# Mutating a minibinder against heat shock protein 70

The target is eukaryotic heat shock protein 70.

Target sequence: MLKNDHDSALDAGTIAGLNVLRIINEPTAAAIAYGLDKNITENRNVLIFDLGGGTFDVSILTIKGSVFEVKATAGDTHLGGEDFDTRLLKHLVEEFKRKNQKDLSSNPRALRRLRTAAERAKRSLSFSSEANIEIDALYEGIDFQSKISRAKFEEINADLFRETLDPVEKALKDAKMEKSQIDDVVLVGGSTRIPKVKNLIQNFFNGKTLNLSINPDEAIAYGA

Starting binder: QHYSERQIEELMAVSFIEVVKEMARELRKARKKKGGKPVVYKMTISELIKAIEERVKKYLKKQ

Predicted structure:
């Protein structure tokens, strides 16, 4: 036998697709490509932790040979990054009320301006220990200034962050797997950049390295 | 032409996640049915790559 097409399932189009997946999001692409290329005898279990803006989904899949199977899924359609924004917004509304003895929550424009600032502050707290909020004439001509620490943001959302582990546990139970059987954890969505969220997931998996991430919101800028 | 390799790779990764989510929805539907065999939620490597490529092409066309 001269040459065989033993890997014919990885034809030219498949190889091109795998090469593209490898280049930029290398840890995620490498995990996918590794599973696709190692179809001999290995059984690889992957947990996908997808914390989006308004929904949270956990999926467990098994890669065995050249076959993918989704073993379990769990989630919360009312949990996402928007809930963290809302918690911070409520905190800031109460701060304004304490400082100025006025409740801006009945003013849609003031709420929208404060929410935008809260969302920006939340994003910066993934990289900095503090965020500043400064809004001129927020409500009834009153300026607003606030400083929010990463620690305070985490405190405000502590229960919600902890609740992300419930669907993980349910998915494991439904898949009939121990956490030690998960080979890869793939983080999806911008809210997985929150340091406390990553720490909770990593601690749940006994210190497992979480190098695999995908951020659809940044990629969707092309065409969503 | 307009798209960098990194942009295409990101769309491939996003498309993979969308395929997984679709399979997960099918699994949930099958689990709601009383005791019946689940709907097929398996893919071969070739089927996965084709599904990913089709989704990327759709994203690129919307530009």
């Amino acid at each position: 036998m001269l040459k065989n097409d033993h890997d014919s399932a990885l034809d030219a189009g498949t190889i091109a697709g795998l090469n593209v997946l490898r280049i930029i999001n290398e840890p995620t692409a490498a995990a996918i490509a590794y599973g696709l290329d190692k179809n001999i005898t290995e059984n690889r279990n992957v947990l996908i932790f997808d914390l989006g803006g308004g929904t949270f989904d956990v999926s467990i899949l098994t890669i065995k040979g050249s076959v993918f199977e989704v073993k379990a899924t769990a989630g919360d359609t009312h949990l996402g990054g928007e809930d963290f924004d809302t918690r911070l917004l409520k905190h800031l509304v109460e701060e304004f009320k304490r400082k100025n003895q006025k409740d801006l929550s009945s003013n849609p424009r003031a709420l929208r301006r404060l929410r935008t600032a809260a969302e920006r502050a939340k994003r910066s707290l993934s990289f900095s220990s503090e965020a500043n909020i400064e809004i001129d004439a927020l409500y009834e001509g009153i300026d607003f200034q606030s400083k929010i620490s990463r620690a305070k943001f985490e405190e405000i959302n502590a229960d919600l962050f902890r609740e992300t582990l419930d669907p993980v546990e349910k998915a494991l139970k439904d898949a009939k797997m121990e956490k030690s059987q998960i080979d890869d954890v793939v983080l999806v969505g911008g809210s997985t950049r929150i340091p406390k969220v990553k720490n909770l997931i990593q601690n749940f998996f006994n210190g497992k390295t979480l190098n695999l991430s995908i951020n659809p919101d940044e990629a969707i800028a092309y065409g969503a | 032409q307009h798209y960098s390799e990194r942009q295409i790779e990101e769309l491939m990764a996003v498309s993979f996640i969308e395929v997984v989510k679709e399979m997960a929805r099918e699994l949930r539907k099958a689990r709601k049915k009383k005791g019946g065999k689940p709907v097929v939620y398996k893919m071969t490597i070739s089927e996965l790559i084709k599904a990913i490529e089709e989704r990327v092409k759709k994203y690129l066309k919307k530009q």

All structures and outcomes here are computed predictions, not measurements.

## Mutant 1

The predicted effect on binding of isoleucine 49 to phenylalanine with glutamine 63 to methionine is neutral. Phe49, in the second helix, gains contact with target Gly17 and Ile32. The terminal residue trades a hydrogen bond to the backbone of target Tyr222 for contact with Gly223. Gain and loss may cancel, and the starting design remains the baseline.

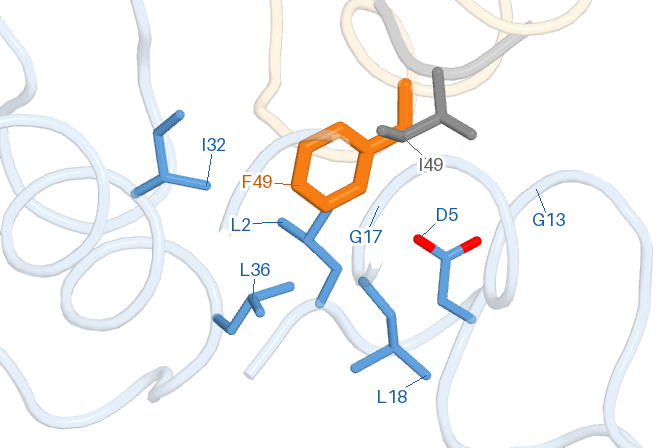
Isoleucine 49 to phenylalanine near target Gly17 and Ile32, with the old side chain gray, the new one orange and target residues blue. Throughout, dashed lines are the polar contacts of just the one model drawn; the text follows the consensus of the predictions, so the two can differ.

## Mutant 2

With arginine 6 to glutamine and methionine 43 to phenylalanine, the binder is predicted to bind far less strongly. Neither residue at position 6 holds a steady contact. Phe43, on the binder's strand, keeps the backbone hydrogen bond to target Phe68 and leans against that residue, but the pose shifts. The rigid ring may fit poorly here.

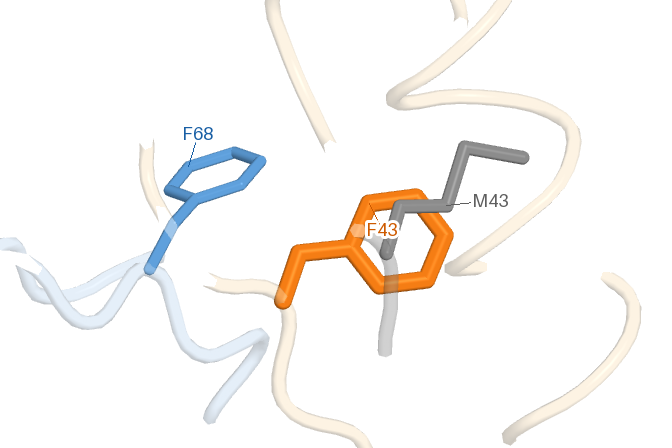
Methionine 43 to phenylalanine beside target Phe68.

## Mutant 3

Given isoleucine 8 to leucine and lysine 62 to glutamine, expected binding is essentially unaltered. Position 8, in the first helix, stays clear of the target, and position 62 gives up only a glancing contact with target Gly223, so little is at stake.

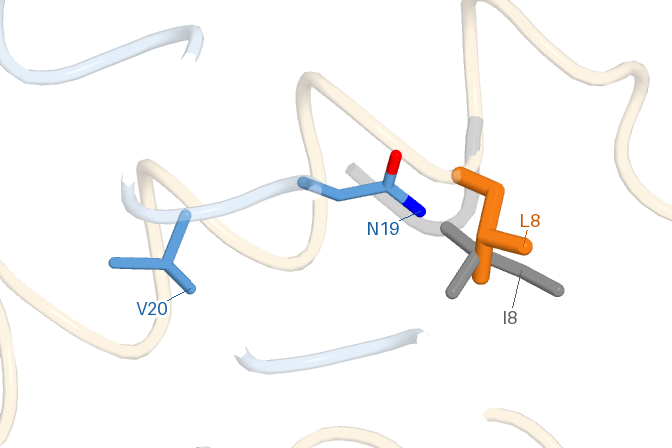
Isoleucine 8 to leucine near target Asn19 and Val20.

## Mutant 4

Mutate glutamate 9 and methionine 23 to phenylalanine, and the result is a weaker predicted binder. Along the first helix, Phe9 keeps target Ile23 but loses Ile24, while Phe23 meets target Phe68 and Val70 just as methionine does. The added bulk finds no new partners, though either ring could be responsible.

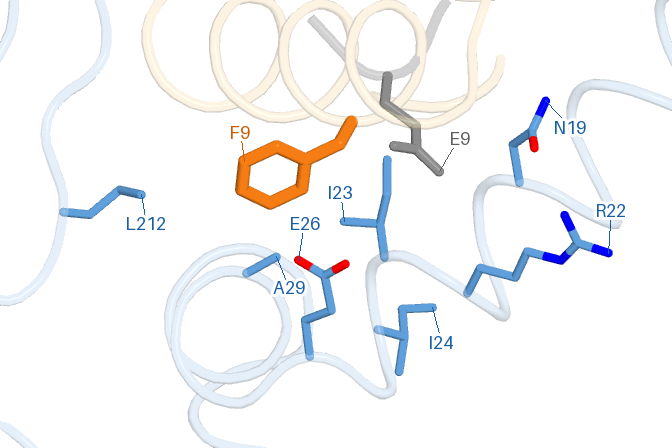
Glutamate 9 to phenylalanine near target Ile23 and Ile24.

## Mutant 5

Glutamate 9 to serine with leucine 60 to methionine is predicted to enhance affinity. Ser9 leaves target Ile23 and Ile24 and just brushes Glu26. The pose shifts, and the binder's Met60 and Glu53 both gain contact with target Ile15. Removing a negative charge near target Glu26 may help, as may the second helix's new contacts. This becomes the baseline.

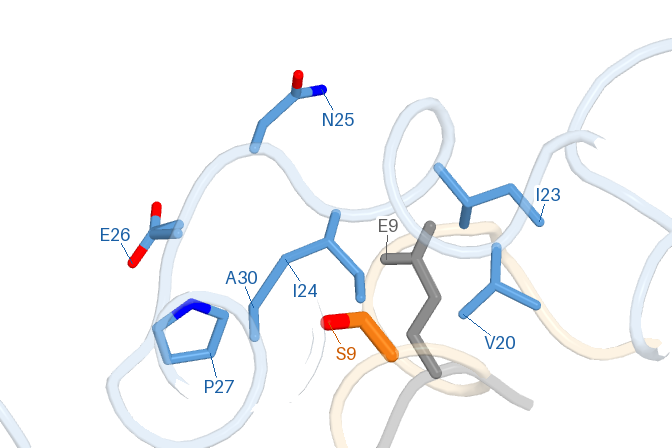
Glutamate 9 to serine near target Ile23, Ile24 and Glu26.

## Mutant 6

Serine 9 to alanine with lysine 57 to leucine has a neutral predicted effect. Ala9 grazes target Ile24 instead of Glu26, position 57 lets go of target Ala12, and the pose moves again. Position 9 seems content with a small side chain, hydroxyl or not. The baseline stays.

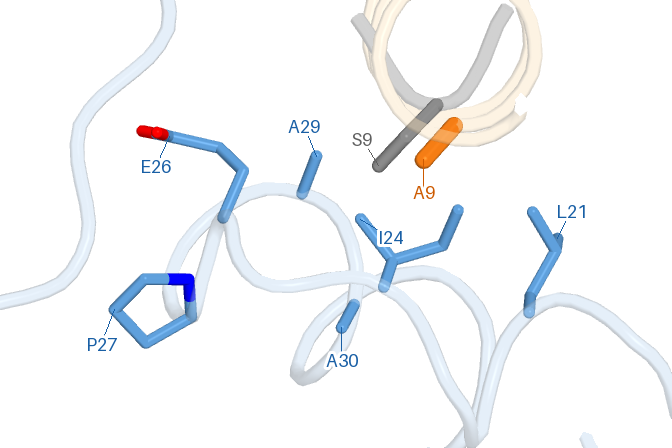
Serine 9 to alanine near target Ile24 and Glu26.

## Mutant 7

If we mutate glutamine 7 to lysine and leucine 27 to glutamate, the binder is expected to bind less strongly. Lys7 exchanges packing against target Tyr222 for a hydrogen bond to the Ala219 backbone. Glu27 leaves target Ala72 and bonds to Thr73, which the binder's Arg28 releases. These polar bonds apparently fail to repay what they displace.

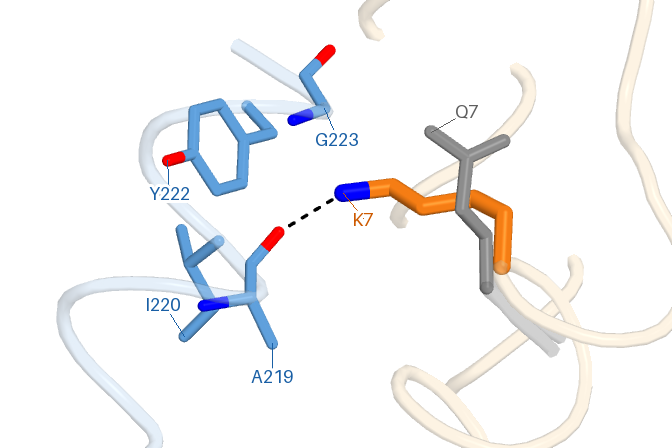
Glutamine 7 to lysine near target Ala219 and Tyr222.

## Mutant 8

Given isoleucine 8 to glutamate and methionine 12 to phenylalanine, modelled binding improves. Glu8 trades contact with target Leu10 for a salt bridge to Arg22. Position 12 moves from target Val20 and Ile24 into a hydrophobic patch formed by Leu18, Ile23, Ile32 and Ala33, a natural seat for an aromatic ring. In the shifted pose, binder Glu5 also hydrogen-bonds to target Asn25. Both mutations enter the baseline, and either may contribute.

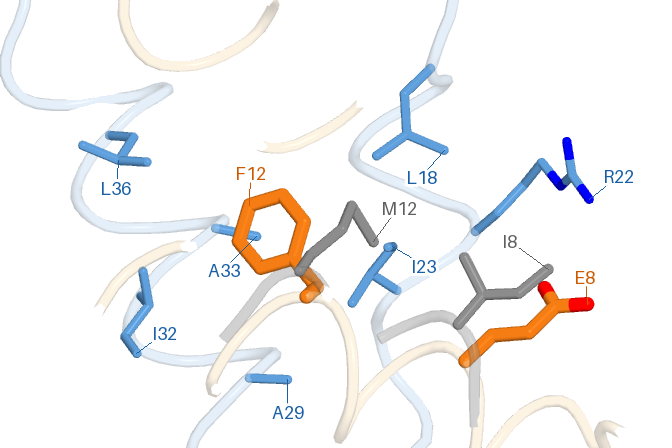
Methionine 12 to phenylalanine and isoleucine 8 to glutamate near target Leu18, Arg22, Ile23 and Ile32.

## Mutant 9

Put in phenylalanine 12 to methionine and glutamate 53 to leucine, and predicted binding ends up far weaker. The complex cannot be placed reliably, so there are no new contacts to read. The mutant lacks both the ring in the hydrophobic patch and Glu53, which in the baseline lies against target Gly17 and Leu18 and hydrogen-bonds to the latter's backbone. Either loss could matter.

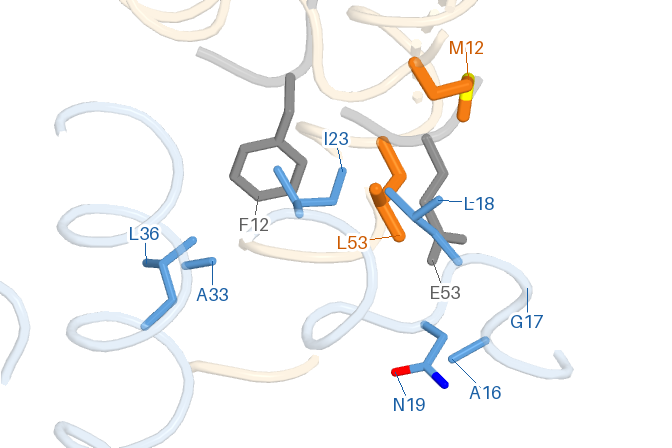
Phenylalanine 12 to methionine and glutamate 53 to leucine, overlaid on the baseline pose near target Gly17, Leu18 and Ile23.

## Mutant 10

Methionine 43 to tyrosine with glutamate 47 to leucine reduces predicted affinity. Position 47 has no lasting contact either way, and Tyr43 keeps both the backbone bond and the packing with target Phe68. Binder Ile17 loses target Ile214, though Val14 picks it up. The contacts explain little, but as in mutant 2, a ring at 43 accompanies a loss.

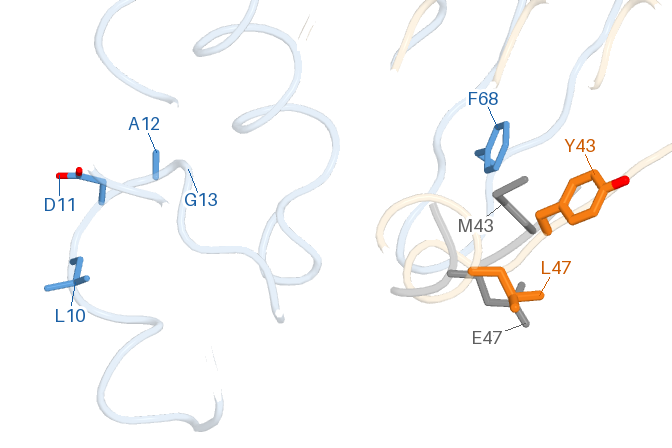
Methionine 43 to tyrosine and glutamate 47 to leucine, with target Phe68 and Leu10 to Gly13.

## Mutant 11

The computed effect of serine 9 to phenylalanine with leucine 11 to isoleucine is negative. Phe9 leaves target Ile23 and Glu26 for Val20, Ile24, Ala29 and Leu212, while position 11 loses a faint touch on target Ala219. The pose shifts, separating binder Glu5 from target Asn25 and binder Glu10 from target Glu26. The ring probably gains its packing by displacing the helix.

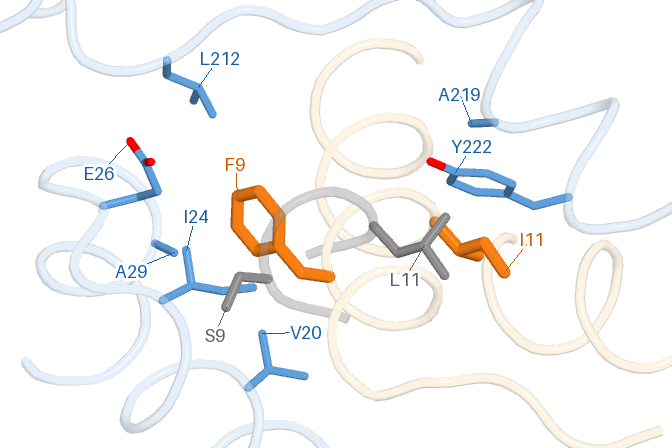
Serine 9 to phenylalanine and leucine 11 to isoleucine near target Ile24, Glu26, Leu212 and Ala219.

## Mutant 12

Carrying phenylalanine 12 to leucine and lysine 34 to glutamate, the binder is predicted to bind far less strongly. Position 34 stays off the interface. Leu12 abandons the hydrophobic patch for target Val20 and Ile24, where methionine sits earlier in the run, and the binder's contacts with target Asn25 and Glu26 at positions 5 and 9 disappear. With mutant 9, this suggests that the patch needs the ring, although neither mutant isolates it.

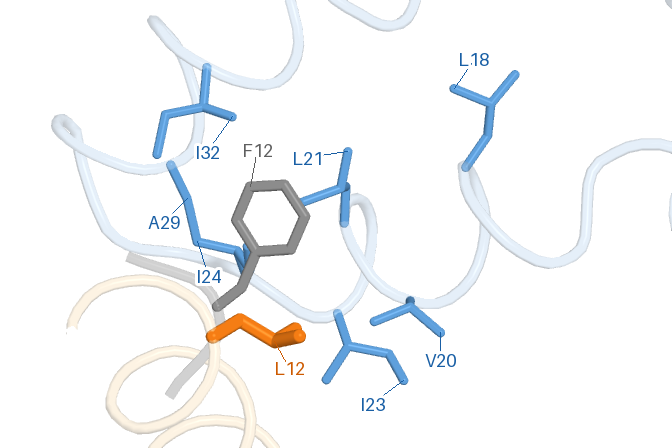
Phenylalanine 12 to leucine among target Leu18, Val20, Ile23, Ile24 and Ile32.

## Mutant 13

Given arginine 28 to tyrosine and threonine 44 to leucine, expected binding is about the same. Tyr28 loses the hydrogen bond to target Thr73 and only skims that residue, while Leu44 lightly meets target Ser66 and Val67. The Arg28 bond therefore looks dispensable. The baseline is unchanged.

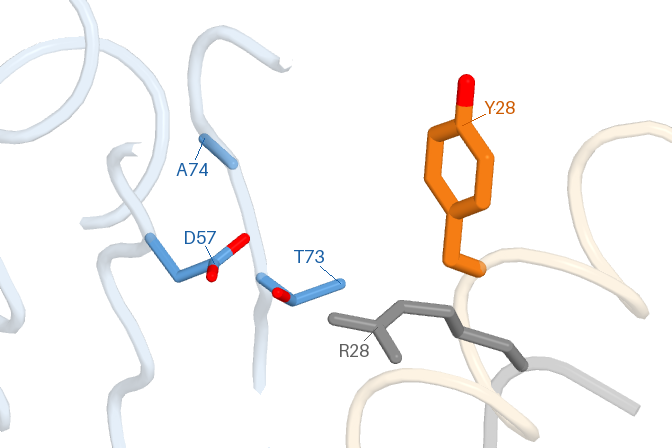
Arginine 28 to tyrosine near target Asp57 and Thr73.

## Mutant 14

Introduce glutamate 5 to proline and tyrosine 41 to valine, and we have a stronger predicted binder. Pro5 gives up the hydrogen bond to target Asn25, Val41 preserves the backbone bond to target Val70, and binder Ile49 gains target Ala16. These contacts hardly explain the gain. Proline often suits the start of a helix and valine favors strands, so the fold may be steadier. Both mutations join the baseline.

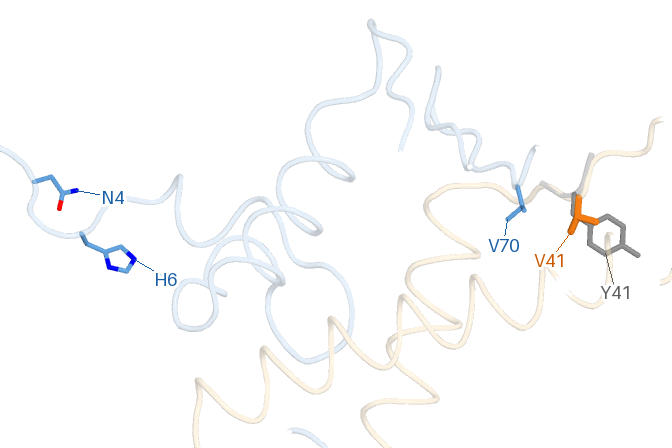
Tyrosine 41 to valine near target Asn4, His6 and Val70.

## Mutant 15

Valine 41 to tyrosine with isoleucine 49 to arginine is predicted to reduce affinity. Tyr41 retains the backbone bond to target Val70. Arg49 leaves target Ala16 for a salt bridge with Asp37, and the first helix loses contacts with target Ile23, Asn25 and Glu26. The salt bridge may pull the binder out of position, or the returning tyrosine may be the cost.

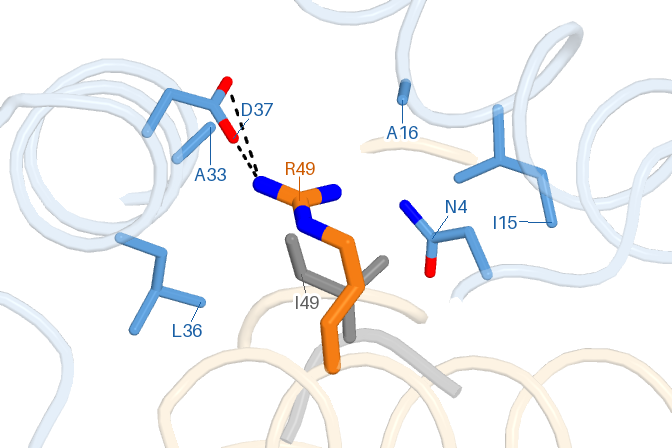
Isoleucine 49 to arginine near target Ala16 and Asp37.

## What the target wants

The best design is mutant 14, which carries Pro5, Glu8, Ser9, Phe12, Val41 and Met60. Its interface is confidently modelled, and its predicted binding is far better than the starting design's.

Final binder: QHYSPRQESELFAVSFIEVVKEMARELRKARKKKGGKPVVVKMTISELIKAIEERVKKYMKKQ

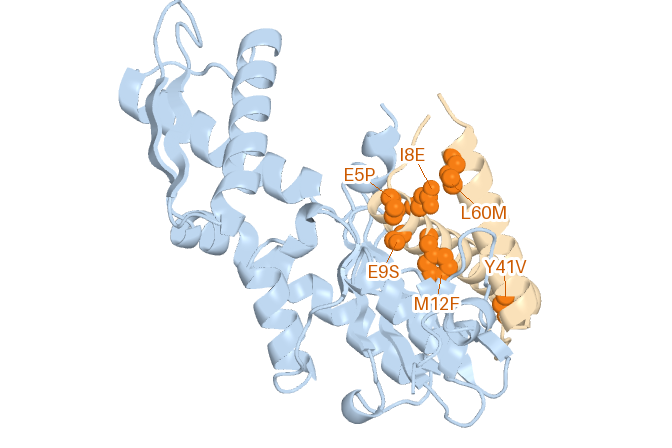
The final complex, with the target pale blue, the binder pale orange and side chains that differ from the start as orange spheres.

The predictions favor a hydrophobic face on the first helix, with phenylalanine at 12 against target Leu18, Ile23, Ala29 and Ile32. The binder's Ala13, Phe16, Ile17 and Val20 extend that face across target Ile214, Phe68, Ile48 and Leu61, and its Lys21 forms a salt bridge with target Asp50, though none of these five is mutated here. Position 9 does best small and uncharged, with Gln7 and Leu27 left to pack against the target.

The binder's strand pairs through its backbone, with valine favored at 41 opposite target Val70 and methionine at 43 opposite Phe68. In the second helix, nonpolar Ile45, Leu48 and Ile49 cover target Leu36, Phe68 and Ala16.

The predictions disfavor rings at 9 or 43, aliphatic replacements for Phe12, and charges that displace packing at 7, 27 or 49. Since every mutant changes two residues, each of these preferences remains an inference.